# A nanobody against the loops and helix of Rap1a

How do you hold on to a surface that mixes oily side chains with charges and exposed backbone? Burying a hydrophobic patch can pay well, but any polar group buried with it loses its water and needs a new partner. That is the problem at this site on a Rap1a immunity protein domain-containing protein from Methylocystis echinoides.

Here is the target: MVTRRRSSLAFALATALILCSGEAFSEDVFNGNRMYNLCTTGKSNPAVKSHATTYVSGVLNTLQLVQSSKSFPKLVCLPDGVTYEQAVDIFCKYLEQNPEQRSKNSAILIVASLARAFPCPN

And here is the starting nanobody: QVQLQESGGGLVQPGGSLRLSCAASGRIKEILYTSWFRQAPGKEREFVATALFDGVTKFYADSVQGRFTVSRDNAKNTVYLQMNSLKPEDTAVYYCAIFGLDYSGYFEFYWGQGTQVTVSS

Computed backbone of the complex, before any changes:
């Protein structure tokens, strides 16, 4: 008999969550397929659109911080007036037009799409 | 484990040309970009050029714009830096670096060992 004698629902739920989290962590990278679903669903669902915008803005804010260092290349130079909603629209269009790329990591795809749209001048 | 090896460095006269190569072995899950950096003696490492994974998006430091060209040969898994119109101030150890996603889910820089470029008459 297994000694999981804590027969509380909380212990069983905690055990299940740990196992699910471990499996999700190993290969469950938030990729372009998941973001594409947010892009399409977000057209009619404000909560889903907010989720996509928050993710994209987090990636862009971190990129701007990192690329202020001379140790990193400047990949994306946002002109004044570009909004996070506009950045999301550019990213979603990239995913629409490049279905073969959707299995890649979402941060990689966000950076690549915006670097093409808003390259840095020399 | 990922190993990068630069080659093609050497001694060249001002105005001359060199082509550096960076061969990658090992497995990186997803590459965002490959970059060239350089470090002169007693100075901080500085950015030179970057190519994104898409093969078309490229960036150059102001000091090398128009003189250096980064390119890729996907069949050989090799990145090149063509250096033209070389100047004494281009003298440095040149490093290849890859920025990408490892199989543990973290973004990492992978660095080569460097190749010396000396521009002197």
């Amino acid at each position: 008999m297994v000694t999981r004698r804590r027969s509380s629902l909380a212990f069983a739920l905690a055990t299940a969550l740990i196992l699910c989290s471990g499996e999700a962590f190993s290969e469950d990278v938030f990729n372009g397929n998941r973001m594409y679903n947010l892009c399409t669903t977000g057209k009619s669902n404000p909560a889903v659109k907010s989720h996509a915008t928050t993710y994209v803005s987090g990636v862009l804010n971190t990129l701007q911080l990192v690329q202020s260092s001379k140790s990193f290349p400047k990949l994306v130079c946002l002109p004044d007036g570009v909004t996070y909603e506009q950045a999301v629209d550019i990213f979603c269009k990239y995913l629409e037009q490049n279905p073969e790329q959707r299995s890649k990591n979402s941060a990689i795809l966000i950076v690549a799409s915006l670097a093409r749209a808003f390259p840095c001048p020399n | 484990q990922v190993q990068l090896q630069e080659s093609g460095g050497g001694l060249v006269q001002p105005g001359g040309s060199l082509r550096l190569s960076c061969a990658a072995s090992g497995r990186i899950k997803e590459i965002l970009y490959t970059s060239w950096f350089r470090q002169a003696p007693g100075k901080e490492r500085e950015f030179v050029a970057t190519a994104l994974f898409d093969g078309v998006t490229k960036f150059y430091a102001d000091s090398v714009q128009g003189r250096f060209t980064v390119s890729r040969d996907n069949a050989k898994n090799t990145v090149y830096l063509q250096m033209n119109s070389l100047k004494p101030e281009d003298t440095a150890v040149y490093y290849c670096a890859i920025f990408g996603l490892d199989y543990s889910g973290y973004f990492e820089f992978y660095w080569g060992q460097g190749t010396q470029v000396t521009v002197s008459s």

Every structure and every shift in binding here comes from computation, with nothing measured. Residues are numbered sequentially along each chain, without an antibody scheme. Mutations are always in the binder, and each mutant is compared with the parent sequence, the best design up to that point.

## Around the target's proline loop

We begin with S35N+Y103R+F109Y, and the modelled interface deteriorates sharply. In the parent, binder Phe109 in CDR3 rests on target Phe72, Ser35 in CDR1 grazes target Pro73, and Tyr103 has no lasting partner. The mutant has no reliable placement on the target, so we cannot read its contacts or single out a mutation.

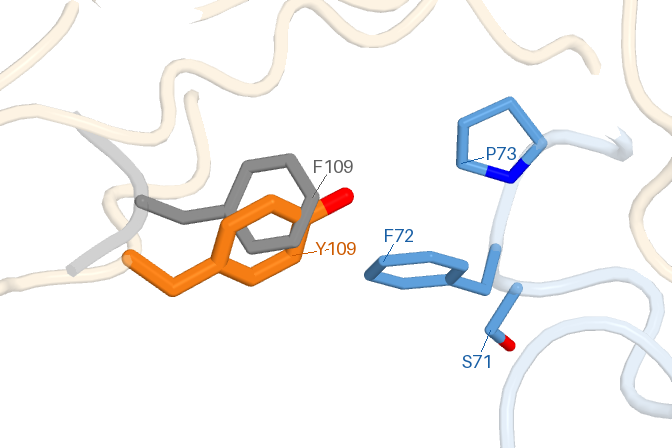
F109Y beside target Ser71, Phe72 and Pro73, with the old side chain gray, the new one orange and target residues blue. Dashes in these pictures mark polar contacts in a single prediction; the text counts only contacts that most of the models share.

T50Y+L101V+F109W comes out behind in the prediction, though less severely. Binder Thr50 in CDR2 normally meets target Pro73, and Leu101 in CDR3 meets target Asn105. Two side chains grow and another shrinks, which may upset the fit; the binding geometry becomes uncertain.

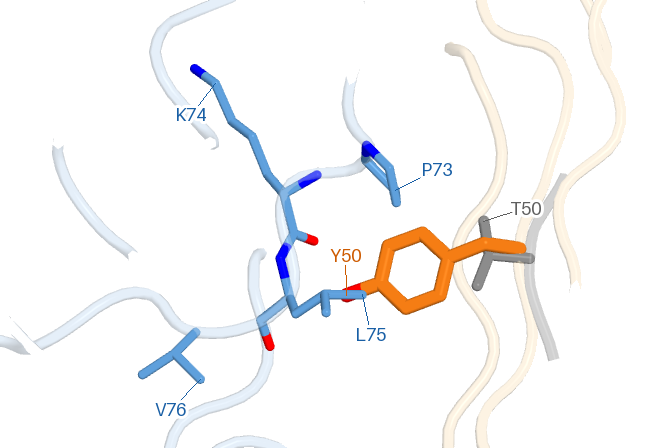
T50Y, laid onto the parent's pose, near target Pro73, Lys74 and Leu75.

Y33H+T50S+F53L is predicted to be very damaging. Binder Tyr33 in CDR1 covers target Pro73 and Leu75, while Phe53 in CDR2 spans target Lys104, Ile108 and Ala112. All three replacements offer less hydrophobic surface, a plausible reason that no convincing complex emerges.

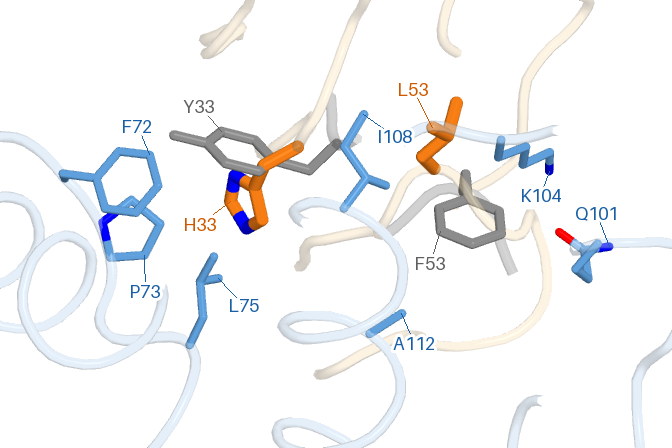
F53L and Y33H with target Pro73, Leu75, Lys104, Ile108 and Ala112.

## The helix face and its flanks

With K29R+L101A+F107L, the prediction falls far behind. Arginine keeps the charge with which binder Lys29 pairs with target Glu27. But CDR3 loses bulk where Leu101 meets target Asn105 and Phe107 covers target Ala107 and Ile108. Thinner packing may be why the pose is unresolved.

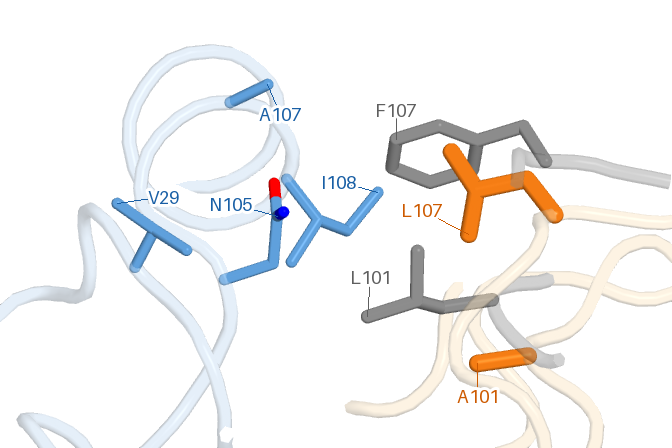
F107L and L101A near target Asn105, Ala107 and Ile108.

E30Y+L32Y+S35K also makes the modelled interface much worse. In CDR1, Glu30 hydrogen-bonds to the backbone of target Asn105, and Leu32 sits against target Ile108 and Val111. Two rings could crowd this region, while the lysine brings charge near target Pro73. No dependable pose remains.

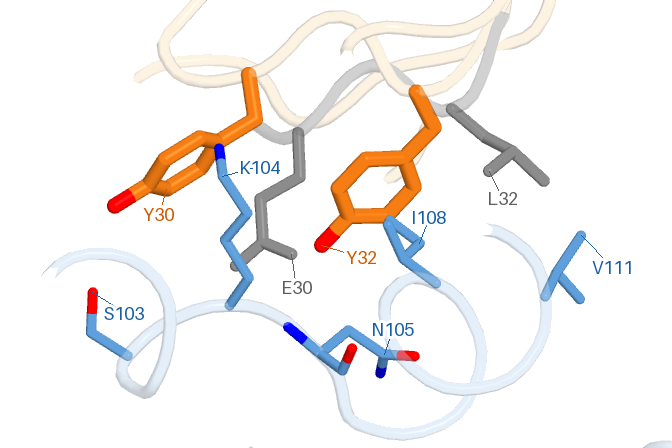
L32Y and E30Y, laid onto the parent's pose, near target Asn105, Ile108 and Val111.

For E30G+F59Y+F109V, the predicted loss is large. Glycine removes the side chain beside target Asn105, and valine shortens the reach toward target Phe72. Binder Phe59 in CDR2, which lies on target Leu75 and Pro119, gains a hydroxyl. Without a trustworthy pose, we cannot separate these effects.

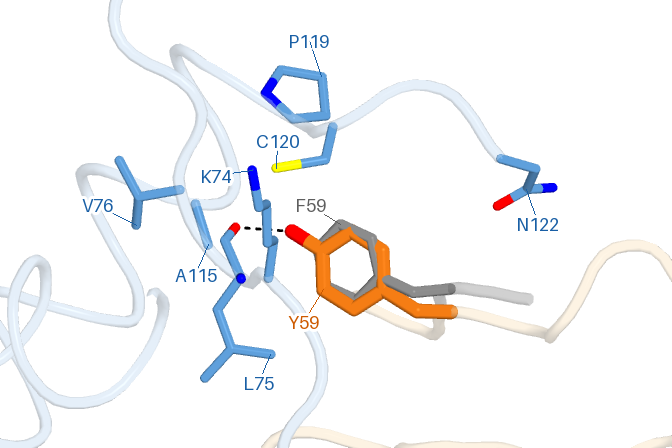
F59Y near target Leu75, Ala115 and Pro119.

S35T+D54E+Y103L comes out far behind in the prediction, with no settled placement. Binder Ser35 only brushes target Pro73, Asp54 in CDR2 only brushes target Arg116, and Tyr103 holds nothing steadily. These sparse contacts do not explain the result.

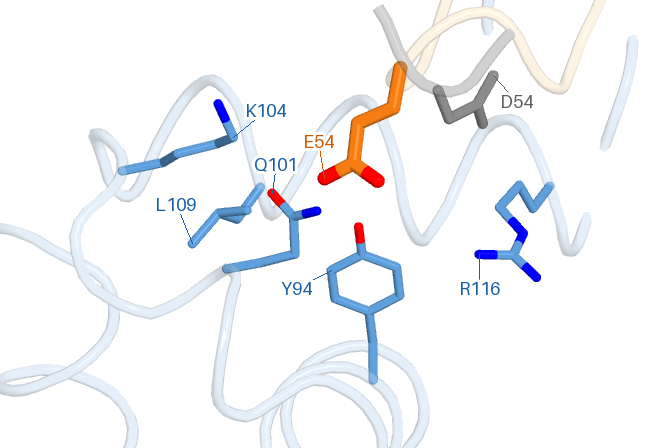
D54E, laid onto the parent's pose, near target Tyr94, Lys104 and Arg116.

F53Y+Y103L+F107Y is predicted to do heavy damage. Binder Phe53 and Phe107 both lean on target Ile108, and each now carries a hydroxyl. Burying those without partners would be costly, though the mutant's geometry is too uncertain to confirm that.

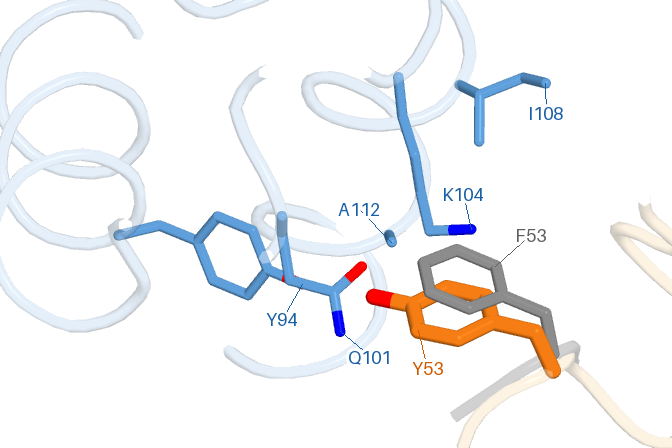
F53Y, laid onto the parent's pose, near target Lys104, Ile108 and Ala112.

## Across the loop and the helix

The modelled interface deteriorates badly with S35R+L101V+F109T. A long, charged arginine replaces the small serine near target Pro73, while the CDR3 side chains facing target Asn105 and Phe72 shrink. Crowding in one place and gaps in others could account for the loss of a defined pose.

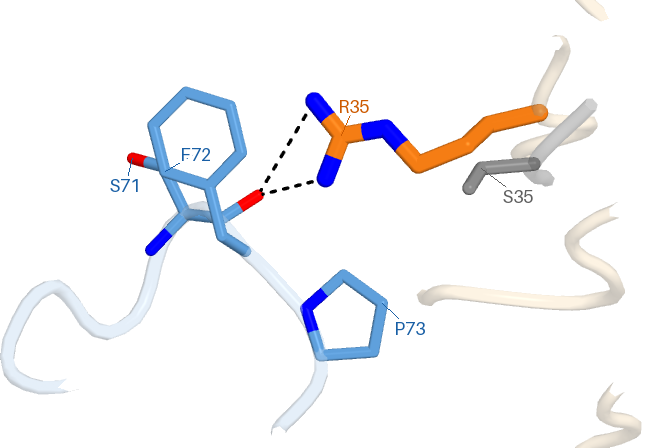
S35R near target Ser71, Phe72 and Pro73.

T50E+F53M+F109L likewise trails by a wide margin in the prediction. An acid now faces target Pro73, which cannot neutralize it, and flexible methionine replaces the flat ring over target Ile108 and Ala112. The ring on target Phe72 goes too. The model finds no firm arrangement.

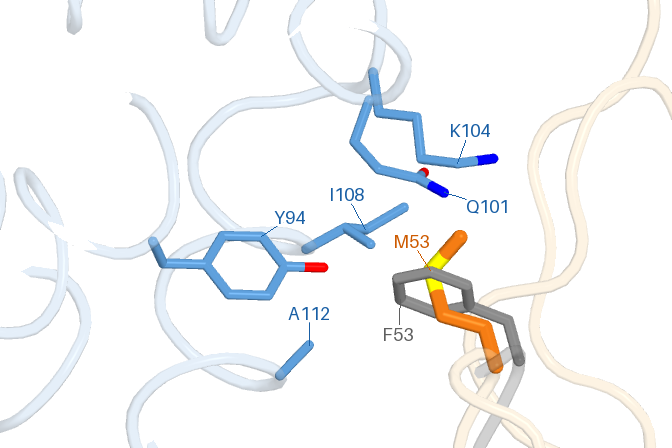
F53M, laid onto the parent's pose, near target Lys104, Ile108 and Ala112.

Next is D54G+L101F+F107N, predicted to be strongly damaging. CDR2 loses its acid near target Arg116, while CDR3 gains a ring by target Asn105 and loses one by target Ile108. Shifting bulk this way may fit poorly, but we have no credible pose to check.

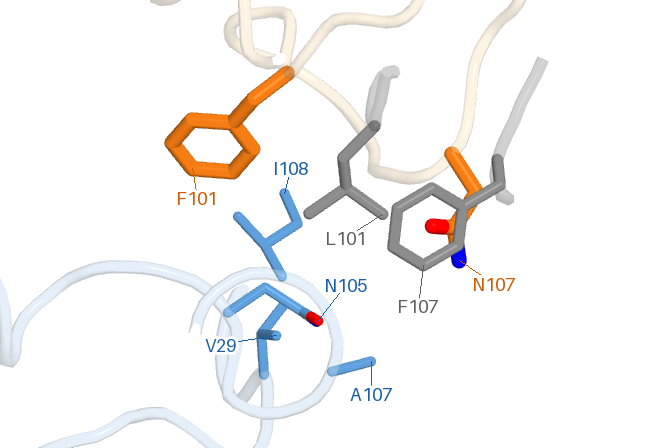
F107N and L101F, laid onto the parent's pose, near target Asn105, Ala107 and Ile108.

E30T+L32P+F107S leaves the modelled interface much poorer and its geometry in doubt. All three binder positions touch target Ile108 in the parent, and all get shorter side chains. Proline also removes a backbone hydrogen-bond donor and may distort CDR1.

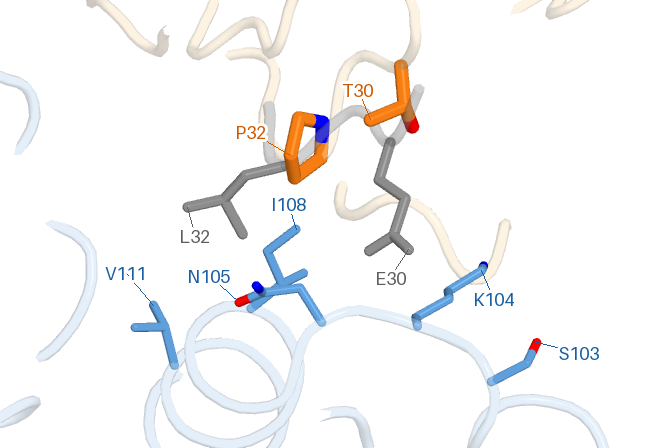
E30T and L32P near target Asn105, Ile108 and Val111.

With E30D+F59H+D102G, the modelled interface improves. The shorter Asp30 keeps the hydrogen bond to the target's Asn105 backbone and still packs against target Lys104 and Ile108. His59 gives up the packing on target Leu75 and Pro119, only skimming Lys74 and the target's C-terminal tail. Binder Leu52 now reaches Leu75, and binder Tyr60 forms a backbone hydrogen bond with target Asn122.

Position 102 in CDR3 has no stable contact before or after, so any effect there may come through loop shape or charge. The credit belongs to the set, which becomes the parent sequence.

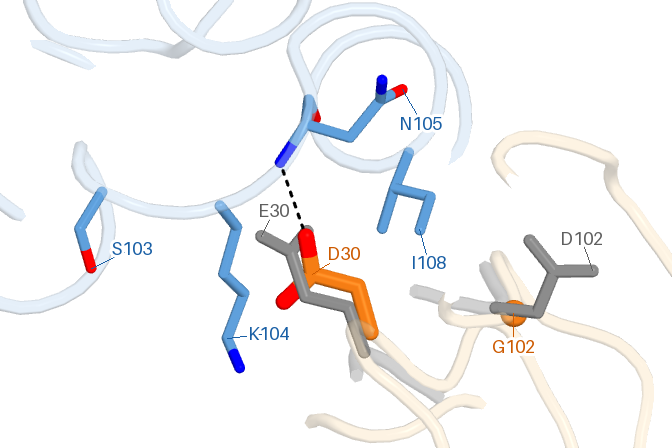
E30D and D102G with target Lys104, Asn105 and Ile108.

## The hydrophobic patch and its polar rim

Y33F+L52I+F109R is predicted to be highly advantageous. Binder Phe33 covers target Phe72, Pro73 and Leu75 just as the parent's tyrosine does, but has no hydroxyl to accommodate. In CDR2, Ile52 packs against target Ala112, where Leu52 was touching Leu75. Arg109 trades ring packing on target Phe72 for a hydrogen bond to the backbone of target Ser71.

A reasonable inference is that a nonpolar ring suits the patch and a long hydrogen-bond donor suits its edge, although no mutation is tested alone. All three carry forward.

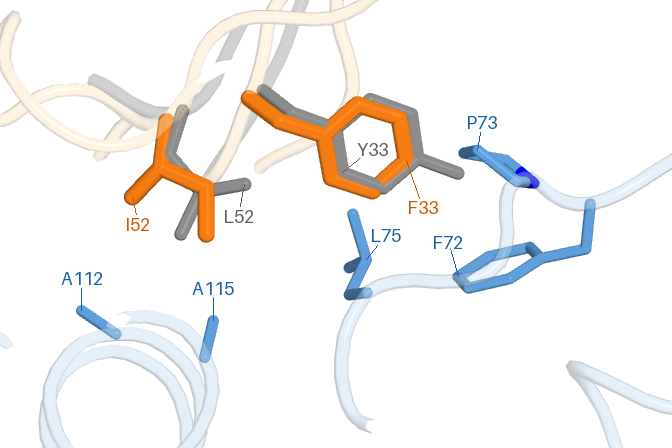
Y33F and L52I with target Phe72, Pro73, Leu75 and Ala112.

K29N+F33K+T50S falls far behind this new parent in the prediction, with no secure pose. Binder Lys29 by now hardly reaches target Glu27 and Asp28, and serine trims the contact with target Pro73. Lys33 is the natural suspect, since it puts a charge where a ring covered hydrophobic side chains.

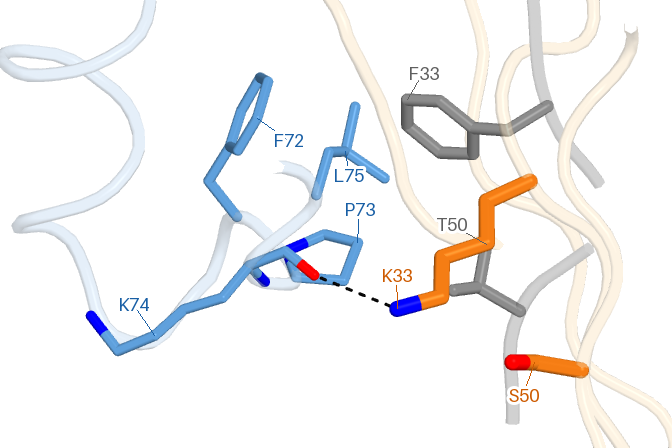
F33K and T50S near target Phe72, Pro73 and Leu75.

T50R+L101I+F107S comes out ahead in the prediction. Arg50 keeps the contact with target Pro73, perhaps through the hydrocarbon part of its side chain. Ser107 lets go of target Ile108, but Ile101 now reaches that residue as well as Asn105, which may compensate. F107S appeared earlier in a much poorer mutant, so its companions and background evidently matter.

Elsewhere, binder Asp54 gains a hydrogen bond to target Tyr94. Binder Asp30 loses touch with target Ile108, and His59 loses the packing and hydrogen bond it had by then acquired with target Asn122. This mutant becomes the parent sequence.

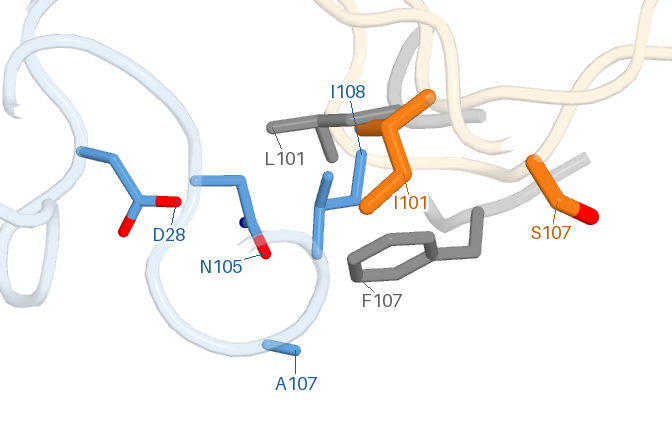
L101I and F107S near target Asn105, Ala107 and Ile108.

With D30N+V56I+S104A, the modelled interface deteriorates severely, and the pose becomes unclear. Binder Val56 in CDR2 lies against target Arg116, while Ser104 in CDR3 has no consistent partner. Asparagine keeps the shape of Asp30 but drops its charge beside target Lys104 and the Asn105 backbone. That may be the cost, although the larger Ile56 could contribute.

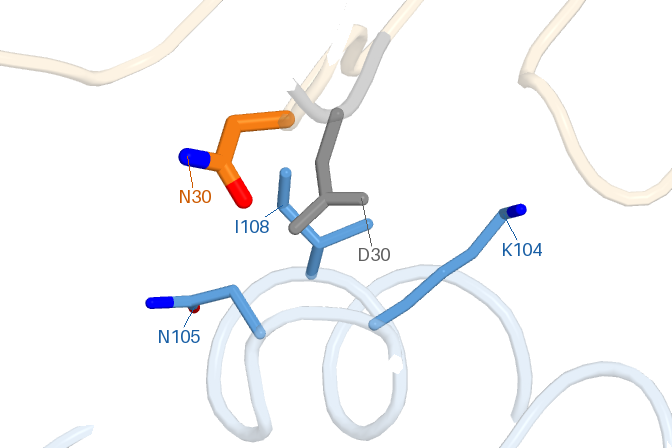
D30N, laid onto the parent's pose, near target Lys104, Asn105 and Ile108.

## What the site asks of a binder

The best design carries E30D+Y33F+T50R+L52I+F59H+L101I+D102G+F107S+F109R. It is predicted to bind far better than the start, with a confidently modelled interface.

Its sequence is: QVQLQESGGGLVQPGGSLRLSCAASGRIKDILFTSWFRQAPGKEREFVARAIFDGVTKHYADSVQGRFTVSRDNAKNTVYLQMNSLKPEDTAVYYCAIFGIGYSGYSERYWGQGTQVTVSS

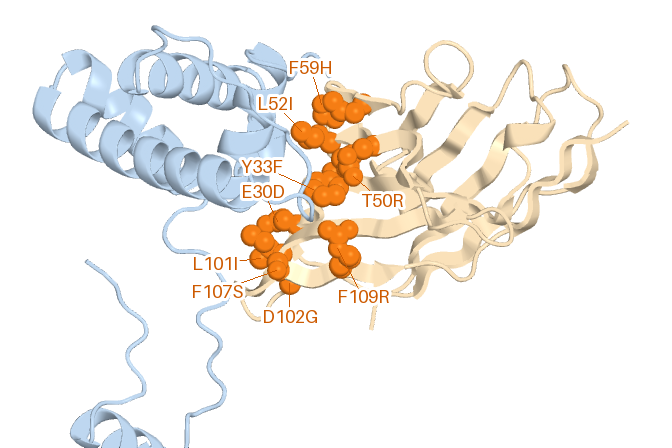
The final complex, with the target pale blue, the binder pale orange and side chains that differ from the start as orange spheres.

The predictions favor hydrophobic cover on two target surfaces. At the loop, binder Phe33 lies across Phe72, Pro73 and Leu75, with Phe99 on Phe72 and the long Arg50 on Pro73. On the helix, binder Leu32, Ile52, Phe53 and Ile101 together cover Ile108, Val111 and Ala112, while Val56 and Thr57 extend to Arg116 and Ala115.

At the rim, they favor short acids: binder Asp30 at the target's Asn105 backbone, and Asp54 at target Tyr94. Arg109 arrives with the largest gain, but its hydrogen bond is not among the final contacts.

They disfavor mutants that put a polar or charged group in place of the ring at binder position 33, remove the acid at 30, replace Leu32 or Phe53, or enlarge Ser35. Since the mutations always come in groups, treat these as patterns in the predictions, with each residue's own share still uncertain.